# Nanobody mutations at an interface with nucleoside 2-deoxyribosyltransferase

Target, nucleoside 2-deoxyribosyltransferase: MMKFFVSGKVGVEGDVRAAMKALRAAGHEITFDWTTIDHLRPYDENAAASREAAVKESRGVKDADVLIVLSHDRGVGMYVELGIAIGSGVPVRVVTNVESRTMFFHHPLVKKVDSLEEILKEFEK

Starting nanobody, numbered sequentially like the target: QVQLVESGGGLVQAGGSLRLSCTASGRTSNILQFAWFRQAPGKERDRVSAIKSATGGTWYHDSVKGRFTISRDNAKNTVYLQMNSLKPEDTAVYYCAALVPSSDDSGRVRWYWGQGTQVTVSS

Predicted starting complex, target first:
Amino acid sequence: MMKFFVSGKVGVEGDVRAAMKALRAAGHEITFDWTTIDHLRPYDENAAASREAAVKESRGVKDADVLIVLSHDRGVGMYVELGIAIGSGVPVRVVTNVESRTMFFHHPLVKKVDSLEEILKEFEK
Amino acid sequence: QVQLVESGGGLVQAGGSLRLSCTASGRTSNILQFAWFRQAPGKERDRVSAIKSATGGTWYHDSVKGRFTISRDNAKNTVYLQMNSLKPEDTAVYYCAALVPSSDDSGRVRWYWGQGTQVTVSS
């Protein structure tokens, strides 16, 4: 059993929830489901809630065994979470078929995969 | 690739203490974290505690928080679980585990497991 954090962009929560459902069905745990948080934009007008969400999400990444990034989008939060994972020694799997937008996708902890199924197979058993 | 050997299990009365040890050998340089898991009869294997190699950051299951302490000795490649205020529900086989990238450069990451040590807490 593994602990995952599933990163994604606001606007594709359905894909994130589907991934979390598949991981849980395989006997894994999710450290924090950020899709349960209401949309906080504009962040400066929702500072207290944004602070609470930021603490929970950063803790969720730090506590994970693996960070999953479901995005080929330009979301800023994803790159912050990637940085938290690398700094915490948490391996990362990036589900994307697009070119790397940062040299950090080549960090030794980071591996690009074609699909969630590859992740499920890697951590099977 | 990596071998883990647990010790320190045994029989103890409720309210007592035990200290588990886990020594890693083999390819230990890339261990990302150590964890202790436990499995009671008829139940799923549960994570009890973990310690990250990069930060020393610790994690505890809520059922043991405040009673159990994970620590490590990097020079000996050894992880400890100090278990205080033991309860009968802590009775289980305790497994040491290490999360490690495979040695074949595939980038695969998996848990490597010890054989387990029995902890029995009598009421």

All structures and binding effects described here are computed predictions, not measurements.

## CDR3 and its neighbouring loops

L99R+S106N is predicted to be very harmful relative to the starting design, which is the first incumbent. In the binder's CDR3, Leu99 lies against target Met2 and Asp65, while Ser106 only grazes target Lys111. Arginine could in principle pair with the aspartate, but the mutant cannot be placed reliably on the target, so the cause remains open.

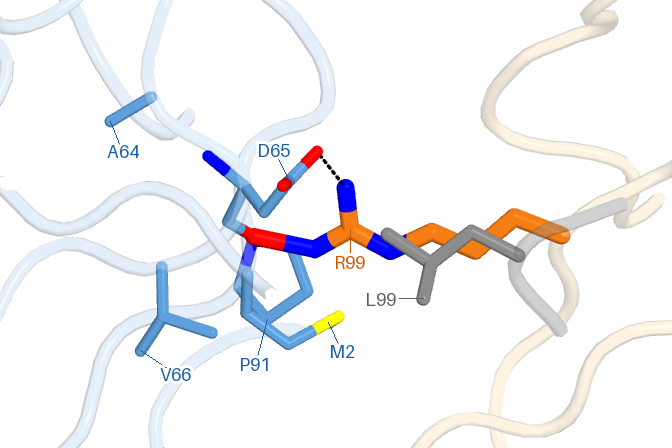
L99R near target Met2, Asp65 and Pro91, with the old side chain gray, the new one orange and target residues blue. In every panel, a dashed line is a polar contact in that particular model; a bond that most other predictions lack is treated as absent in the text.

T58V+R108N ranks lower than the incumbent. Binder position 58, in CDR2, makes no lasting contact with either side chain. Binder Arg108 rests on target Glu122 and hydrogen-bonds to its backbone, whereas the shorter Asn108 bonds to target Lys111. Binder Val109 also loses its backbone bond to Glu122. CDR2 gains contacts with target Lys62 and Ser88, but these apparently do not offset the looser hold of CDR3.

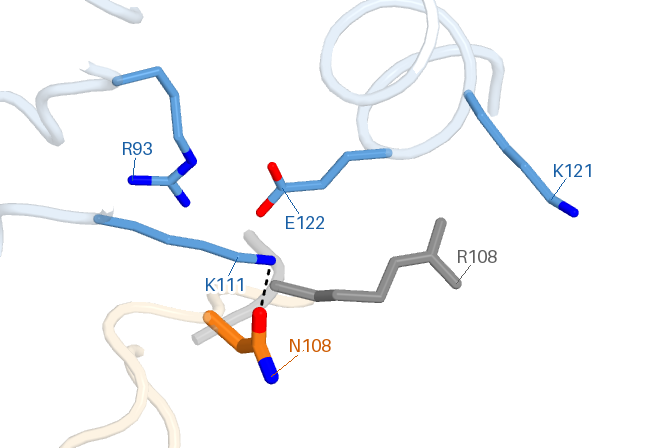
R108N among target Arg93, Lys111 and Glu122.

With L32G+A54Q+S106G+R108F, predicted binding is much weaker, and no dependable complex emerges. Binder residues 54 and 106 are marginal contacts in the incumbent. The more obvious losses are the CDR1 leucine that covers target Pro91 and the arginine side chain at target Glu122, although neither is tested separately.

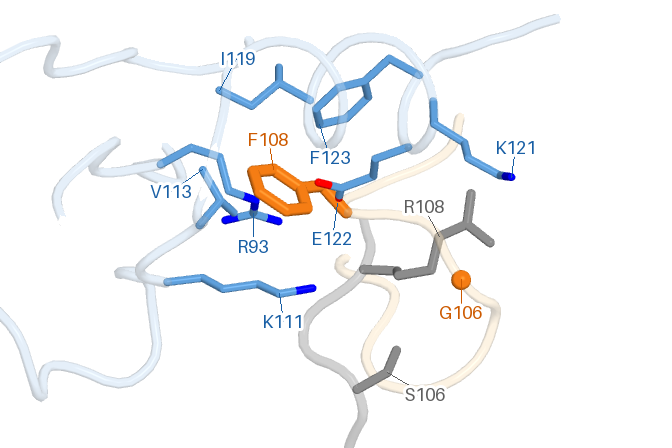
R108F and S106G superposed on the incumbent's pose, near target Arg93, Lys111 and Glu122.

L32R+Q33R+L99F+R108K also ranks far lower, with an uncertain binding mode. It puts a charge where binder Leu32 meets the nonpolar ring of target Pro91. It also alters binder Gln33, which hydrogen-bonds to target Asp65, along with Leu99 and Arg108 of CDR3. Adjacent arginines may be too bulky for the CDR1 site.

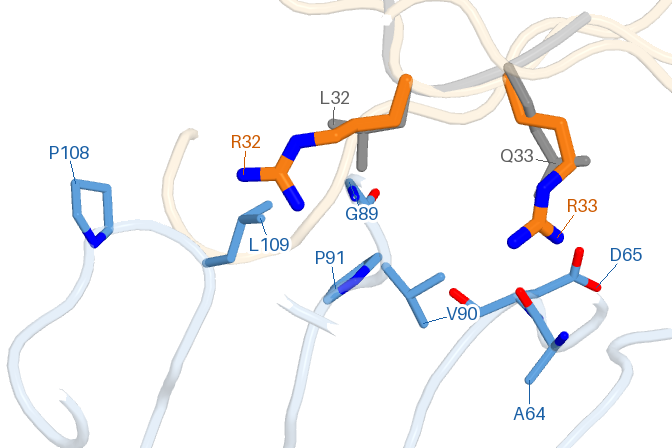
Q33R and L32R superposed on the incumbent's pose, near target Asp65, Pro91 and Leu109.

## CDR2 and the surface around target Ser88

S53V is predicted to be helpful and becomes the incumbent. Neither serine nor valine at this CDR2 position keeps steady contact with the target, but the adjacent binder Lys52 gains a hydrogen bond to the backbone of target Lys62. The benefit therefore seems indirect, perhaps because the β-branched valine restricts the loop and helps to aim the lysine.

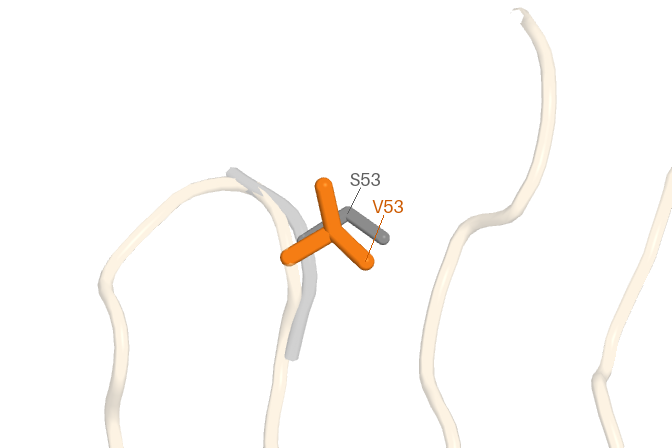
S53V, with no target residue near enough to be drawn.

A54L+P101I ranks higher again, and both mutations are carried forward. In CDR2, Ala54 only skims target Gly87, Ser88 and Gly89, while the longer Leu54 settles on Ser88. In CDR3, Ile101 reaches target Leu109, where the proline made no stable contact. Binder Leu99 slips off target Met2 and binder Arg108 off target Glu122, yet the newly buried nonpolar surface plausibly outweighs these losses.

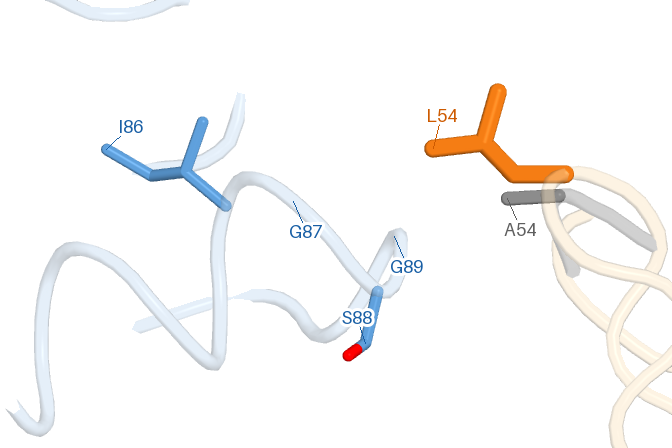
A54L beside target Ile86, Gly87, Ser88 and Gly89.

## Target Pro91, Asp65 and their surroundings

Predicted binding is far weaker for L32G+I101L+V109S+W111R, which finds no convincing orientation. In the incumbent, binder Leu32 and Ile101 share target Leu109, binder Val109 lies on target Pro91 and Phe123, and binder Trp111 covers target Met2. Substituting glycine, serine and arginine probably strips away too much of this hydrophobic surface.

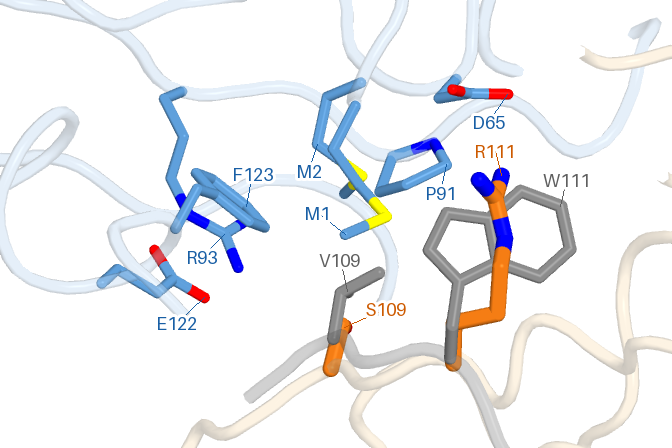
V109S and W111R superposed on the incumbent's pose, near target Met2, Pro91 and Phe123.

L32I+L54M+L99F+G107E is predicted to be strongly harmful, even though several new side chains touch more of the target. Binder Met54 spans target Gly87 to Gly89, binder Phe99 adds target Met2 and Pro91, and binder Glu107 leans on target Lys111 while retaining its backbone bond to target Arg93. However, binder Ile32 misses target Leu109, and binder Trp111 leaves Met2, possibly displaced by the phenylalanine. Backbone hydrogen bonds from binder Thr58 to target Arg59 and from binder Ser106 to Lys111 also disappear.

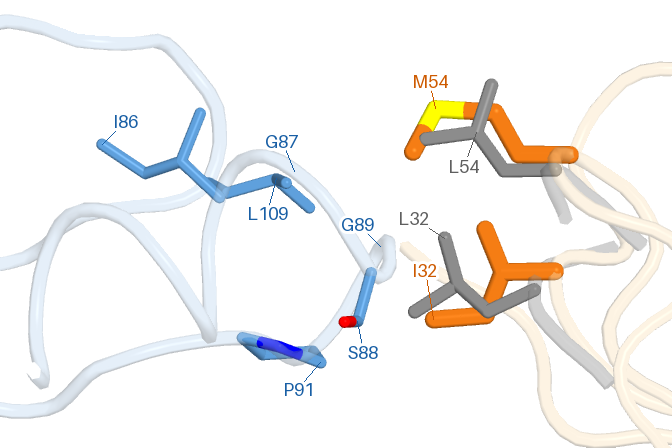
L54M and L32I with target Ser88, Gly89, Pro91 and Leu109.

Q33D+L54I+L99R+I101L ranks lower. Binder Arg99 fits here, forming a salt bridge and a backbone hydrogen bond with target Asp65 and lying along target Met2 and Pro91. Binder Ile54 still meets target Ser88, and binder Leu101 touches target Pro108 and Leu109. Binder Asp33, however, replaces a hydrogen bond to Asp65 with a nearby like charge. That repulsion is a plausible cost, though contacts also shift across CDR2 and framework Arg47 stops resting on target Lys3.

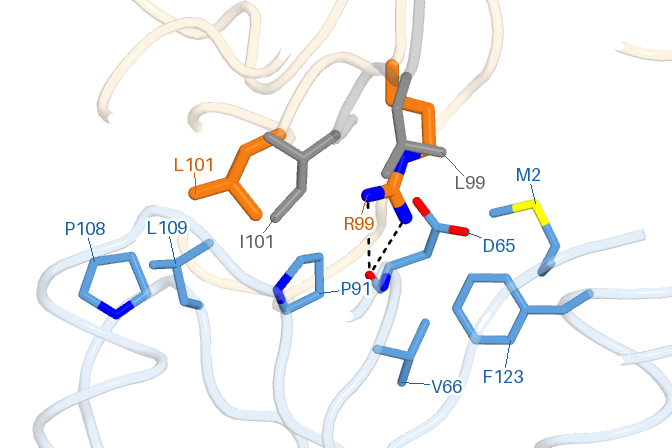
L99R and I101L with target Met2, Asp65, Pro108 and Leu109.

R108L+W111S is predicted to be very harmful and leaves the complex poorly defined. Binder Arg108 only brushes target Arg93 and Glu122 in this incumbent, so it has little direct contact to lose. Removing the large ring of binder Trp111 from target Met2 is the likelier cause.

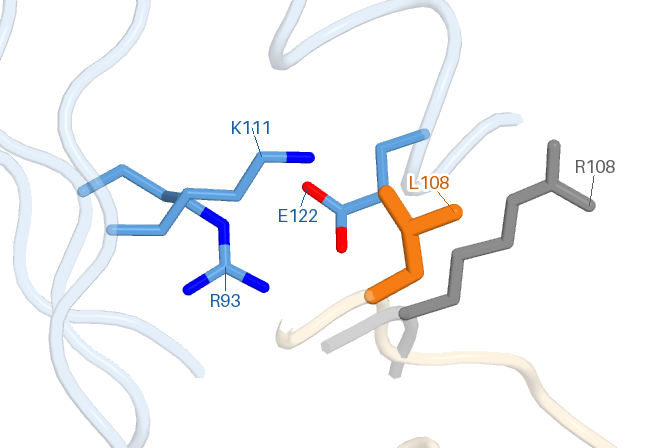
R108L near target Arg93, Lys111 and Glu122.

## Target Arg93, Pro108 and the adjoining surface

L32S+G107E ranks far below the incumbent and has no reliable modelled placement. A small, polar serine cannot cover target Pro91 and Leu109 as binder Leu32 does. Binder Gly107 bonds to target Arg93 through its backbone, and glutamate preserved that bond in an earlier mutant, which points tentatively to the serine.

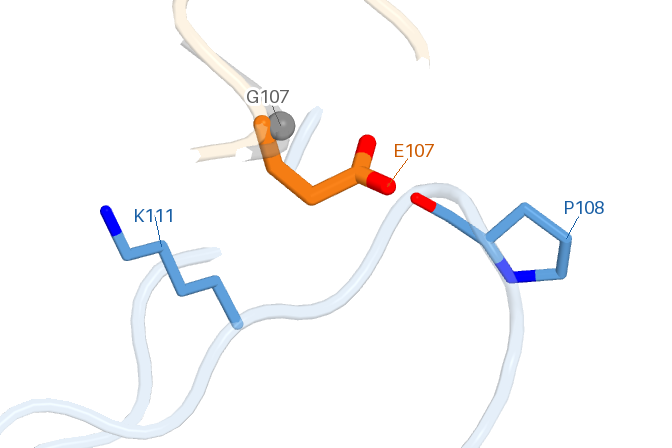
G107E near target Pro108 and Lys111.

Predicted binding is stronger with G56N+D105P+G107R+R108K, which becomes the incumbent. Binder Arg107 keeps the backbone bond to target Arg93, and its long side chain lies on target Pro108 and hydrogen-bonds to that residue's backbone. Binder positions 56 and 105 have no steady contact before or after, and Lys108 is as peripheral as the arginine it replaces. Arg107 offers the most visible explanation, but the other mutations could contribute, for example through proline stiffening CDR3.

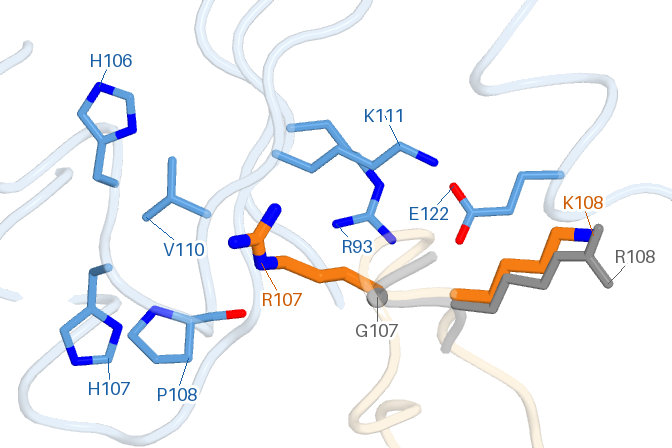
G107R and R108K with target Arg93, Pro108, Lys111 and Glu122.

K52N+W59H+R107V+V109W ranks far lower, and its position on the target is unresolved. In CDR2, it shortens Lys52, which bonds to the backbones of target Lys62 and Ala64, and shrinks Trp59, which covers target Lys3 and Asp63. In CDR3, valine probably cannot reproduce the arginine's hold on target Pro108, and tryptophan may overfill the space at target Pro91 and Phe123.

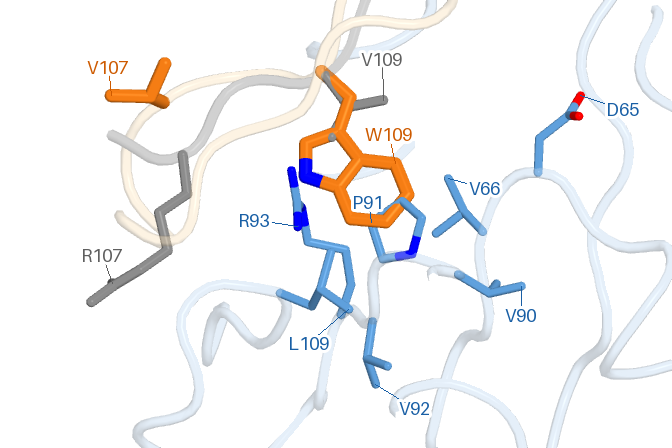
V109W and R107V superposed on the incumbent's pose, near target Pro91, Arg93 and Leu109.

L32I+L54I+L99G+R107K is likewise predicted to be very harmful, with no trustworthy arrangement of the chains. Glycine removes the binder side chain that sits against target Asp65. The other mutations look conservative, but isoleucine branches differently from the binder leucines at target Pro91 and Ser88, and lysine lacks the broad guanidinium group of the arginine at target Pro108.

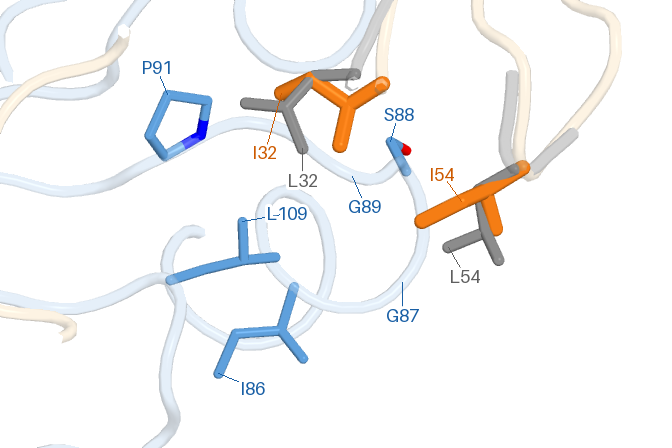
L54I and L32I superposed on the incumbent's pose, near target Ser88, Pro91 and Leu109.

## CDR1 and the patch at target Leu109

For L32Y+T55L+I101V+S106A, predicted binding is much weaker. Binder Tyr32 keeps target Leu109 but trades target Pro91 for Gly89, while binder Val101 moves from Leu109 to Pro91. In CDR2, Leu55 gives up the threonine's contact with target Ser88 and scarcely reaches target Gly87. Binder Ala106 retains the backbone bond to target Lys111, so the altered packing is the more probable cause.

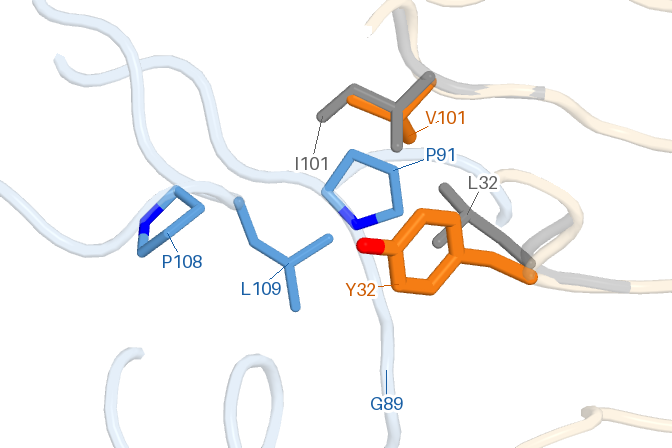
L32Y and I101V with target Gly89, Pro91 and Leu109.

L32F+L54Y+R107H+R110H ranks far lower too. Binder Phe32 touches target Leu109 but not Pro91, and binder Tyr54 touches target Gly89 but not Ser88, suggesting that flat rings fit these sites less well than leucine. Binder His107 keeps the backbone bond to target Arg93 but loses target Pro108. Binder His110 merely grazes target Met2, and binder Lys52 lets go of target Lys62.

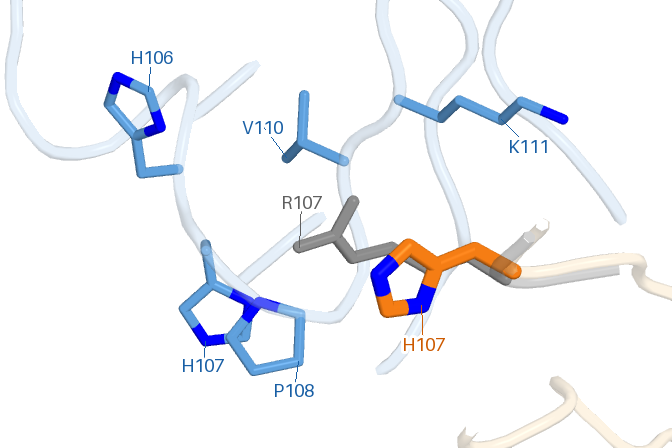
R107H near target His107, Pro108 and Lys111.

L32N+I101L is predicted to be harmful, though less severely. Binder Asn32 exchanges packing on target Pro91 and Leu109 for a hydrogen bond to the backbone of target Gly89, and binder Leu101 shifts from Leu109 to Pro91. Both thus abandon Leu109, and the binder also loses contacts with target Lys3, Ser88 and Lys111. Gains at target Met2, Glu122 and Glu124 apparently fail to compensate.

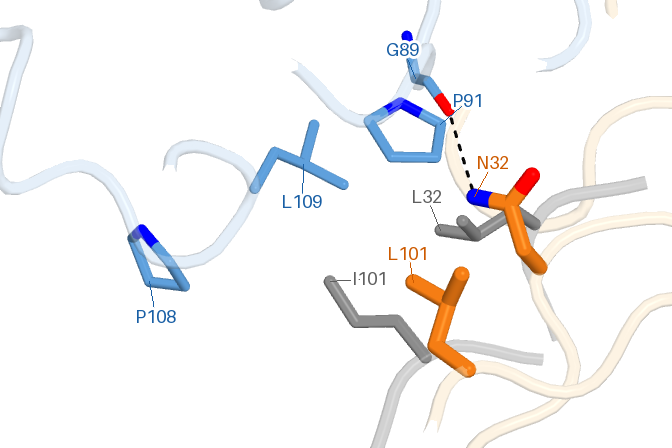
L32N and I101L with target Gly89, Pro91 and Leu109.

L32P+L54T+R107A+W111I ranks far lower and yields no credible complex. Each mutation shrinks a binder side chain that touches the target: Leu32 at Pro91 and Leu109, Leu54 at Ser88 and Gly89, Arg107 at Pro108, and Trp111 at Met2. Proline may also distort CDR1, but the effects cannot be separated.

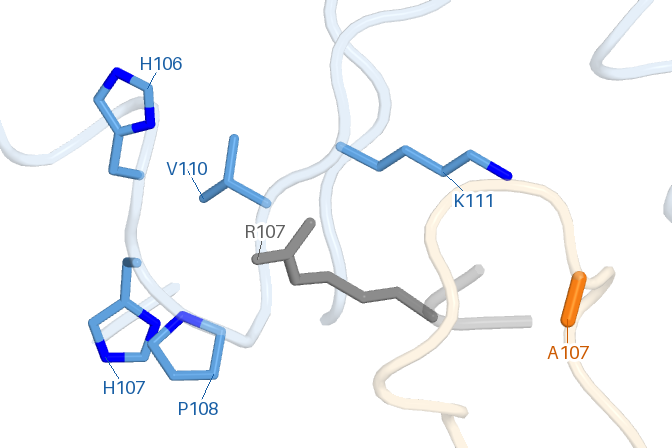
R107A superposed on the incumbent's pose, near target His107, Pro108 and Lys111.

## The interface as a whole

The best design carries S53V+A54L+G56N+P101I+D105P+G107R+R108K. It ranks far higher than the starting nanobody, and its interface is predicted with confidence.

Final nanobody: QVQLVESGGGLVQAGGSLRLSCTASGRTSNILQFAWFRQAPGKERDRVSAIKVLTNGTWYHDSVKGRFTISRDNAKNTVYLQMNSLKPEDTAVYYCAALVISSDPSRKVRWYWGQGTQVTVSS

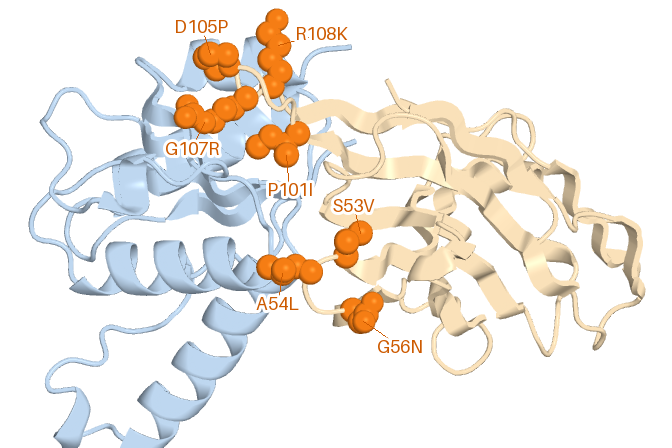
The final complex, with the target pale blue, the binder pale orange and side chains that differ from the start as orange spheres.

The predictions favor aliphatic side chains over the target's Pro91, Leu109 and Phe123, supplied by binder Leu32, Ile101 and Val109, together with binder Trp111 on target Met2. Every mutant that replaces Leu32 ranks lower, although each also carries other mutations. Around target Asp65, the favored binder keeps Gln33 as a hydrogen-bond partner, framework Arg47 as a salt-bridge partner and Leu99 for packing.

In CDR2, the predictions favor Lys52 reaching the backbones of target Lys62 and Ala64, with Val53 beside it. Leu54 and Thr55 of the same loop lie on target Ser88, and Trp59 covers target Lys3 and Asp63. In CDR3, residues 106, 107 and 109 make backbone bonds to target Lys111, Arg93 and Glu122, respectively, and a long hydrogen-bond donor, Arg107, adds a hold on target Pro108.

The predictions disfavor small, polar or aromatic replacements for binder Leu32, an acidic residue facing target Asp65, the loss of binder Trp111, and extra bulk that gains contacts at the expense of existing ones. Only S53V is tested alone, so the other preferences are inferences from combined mutations.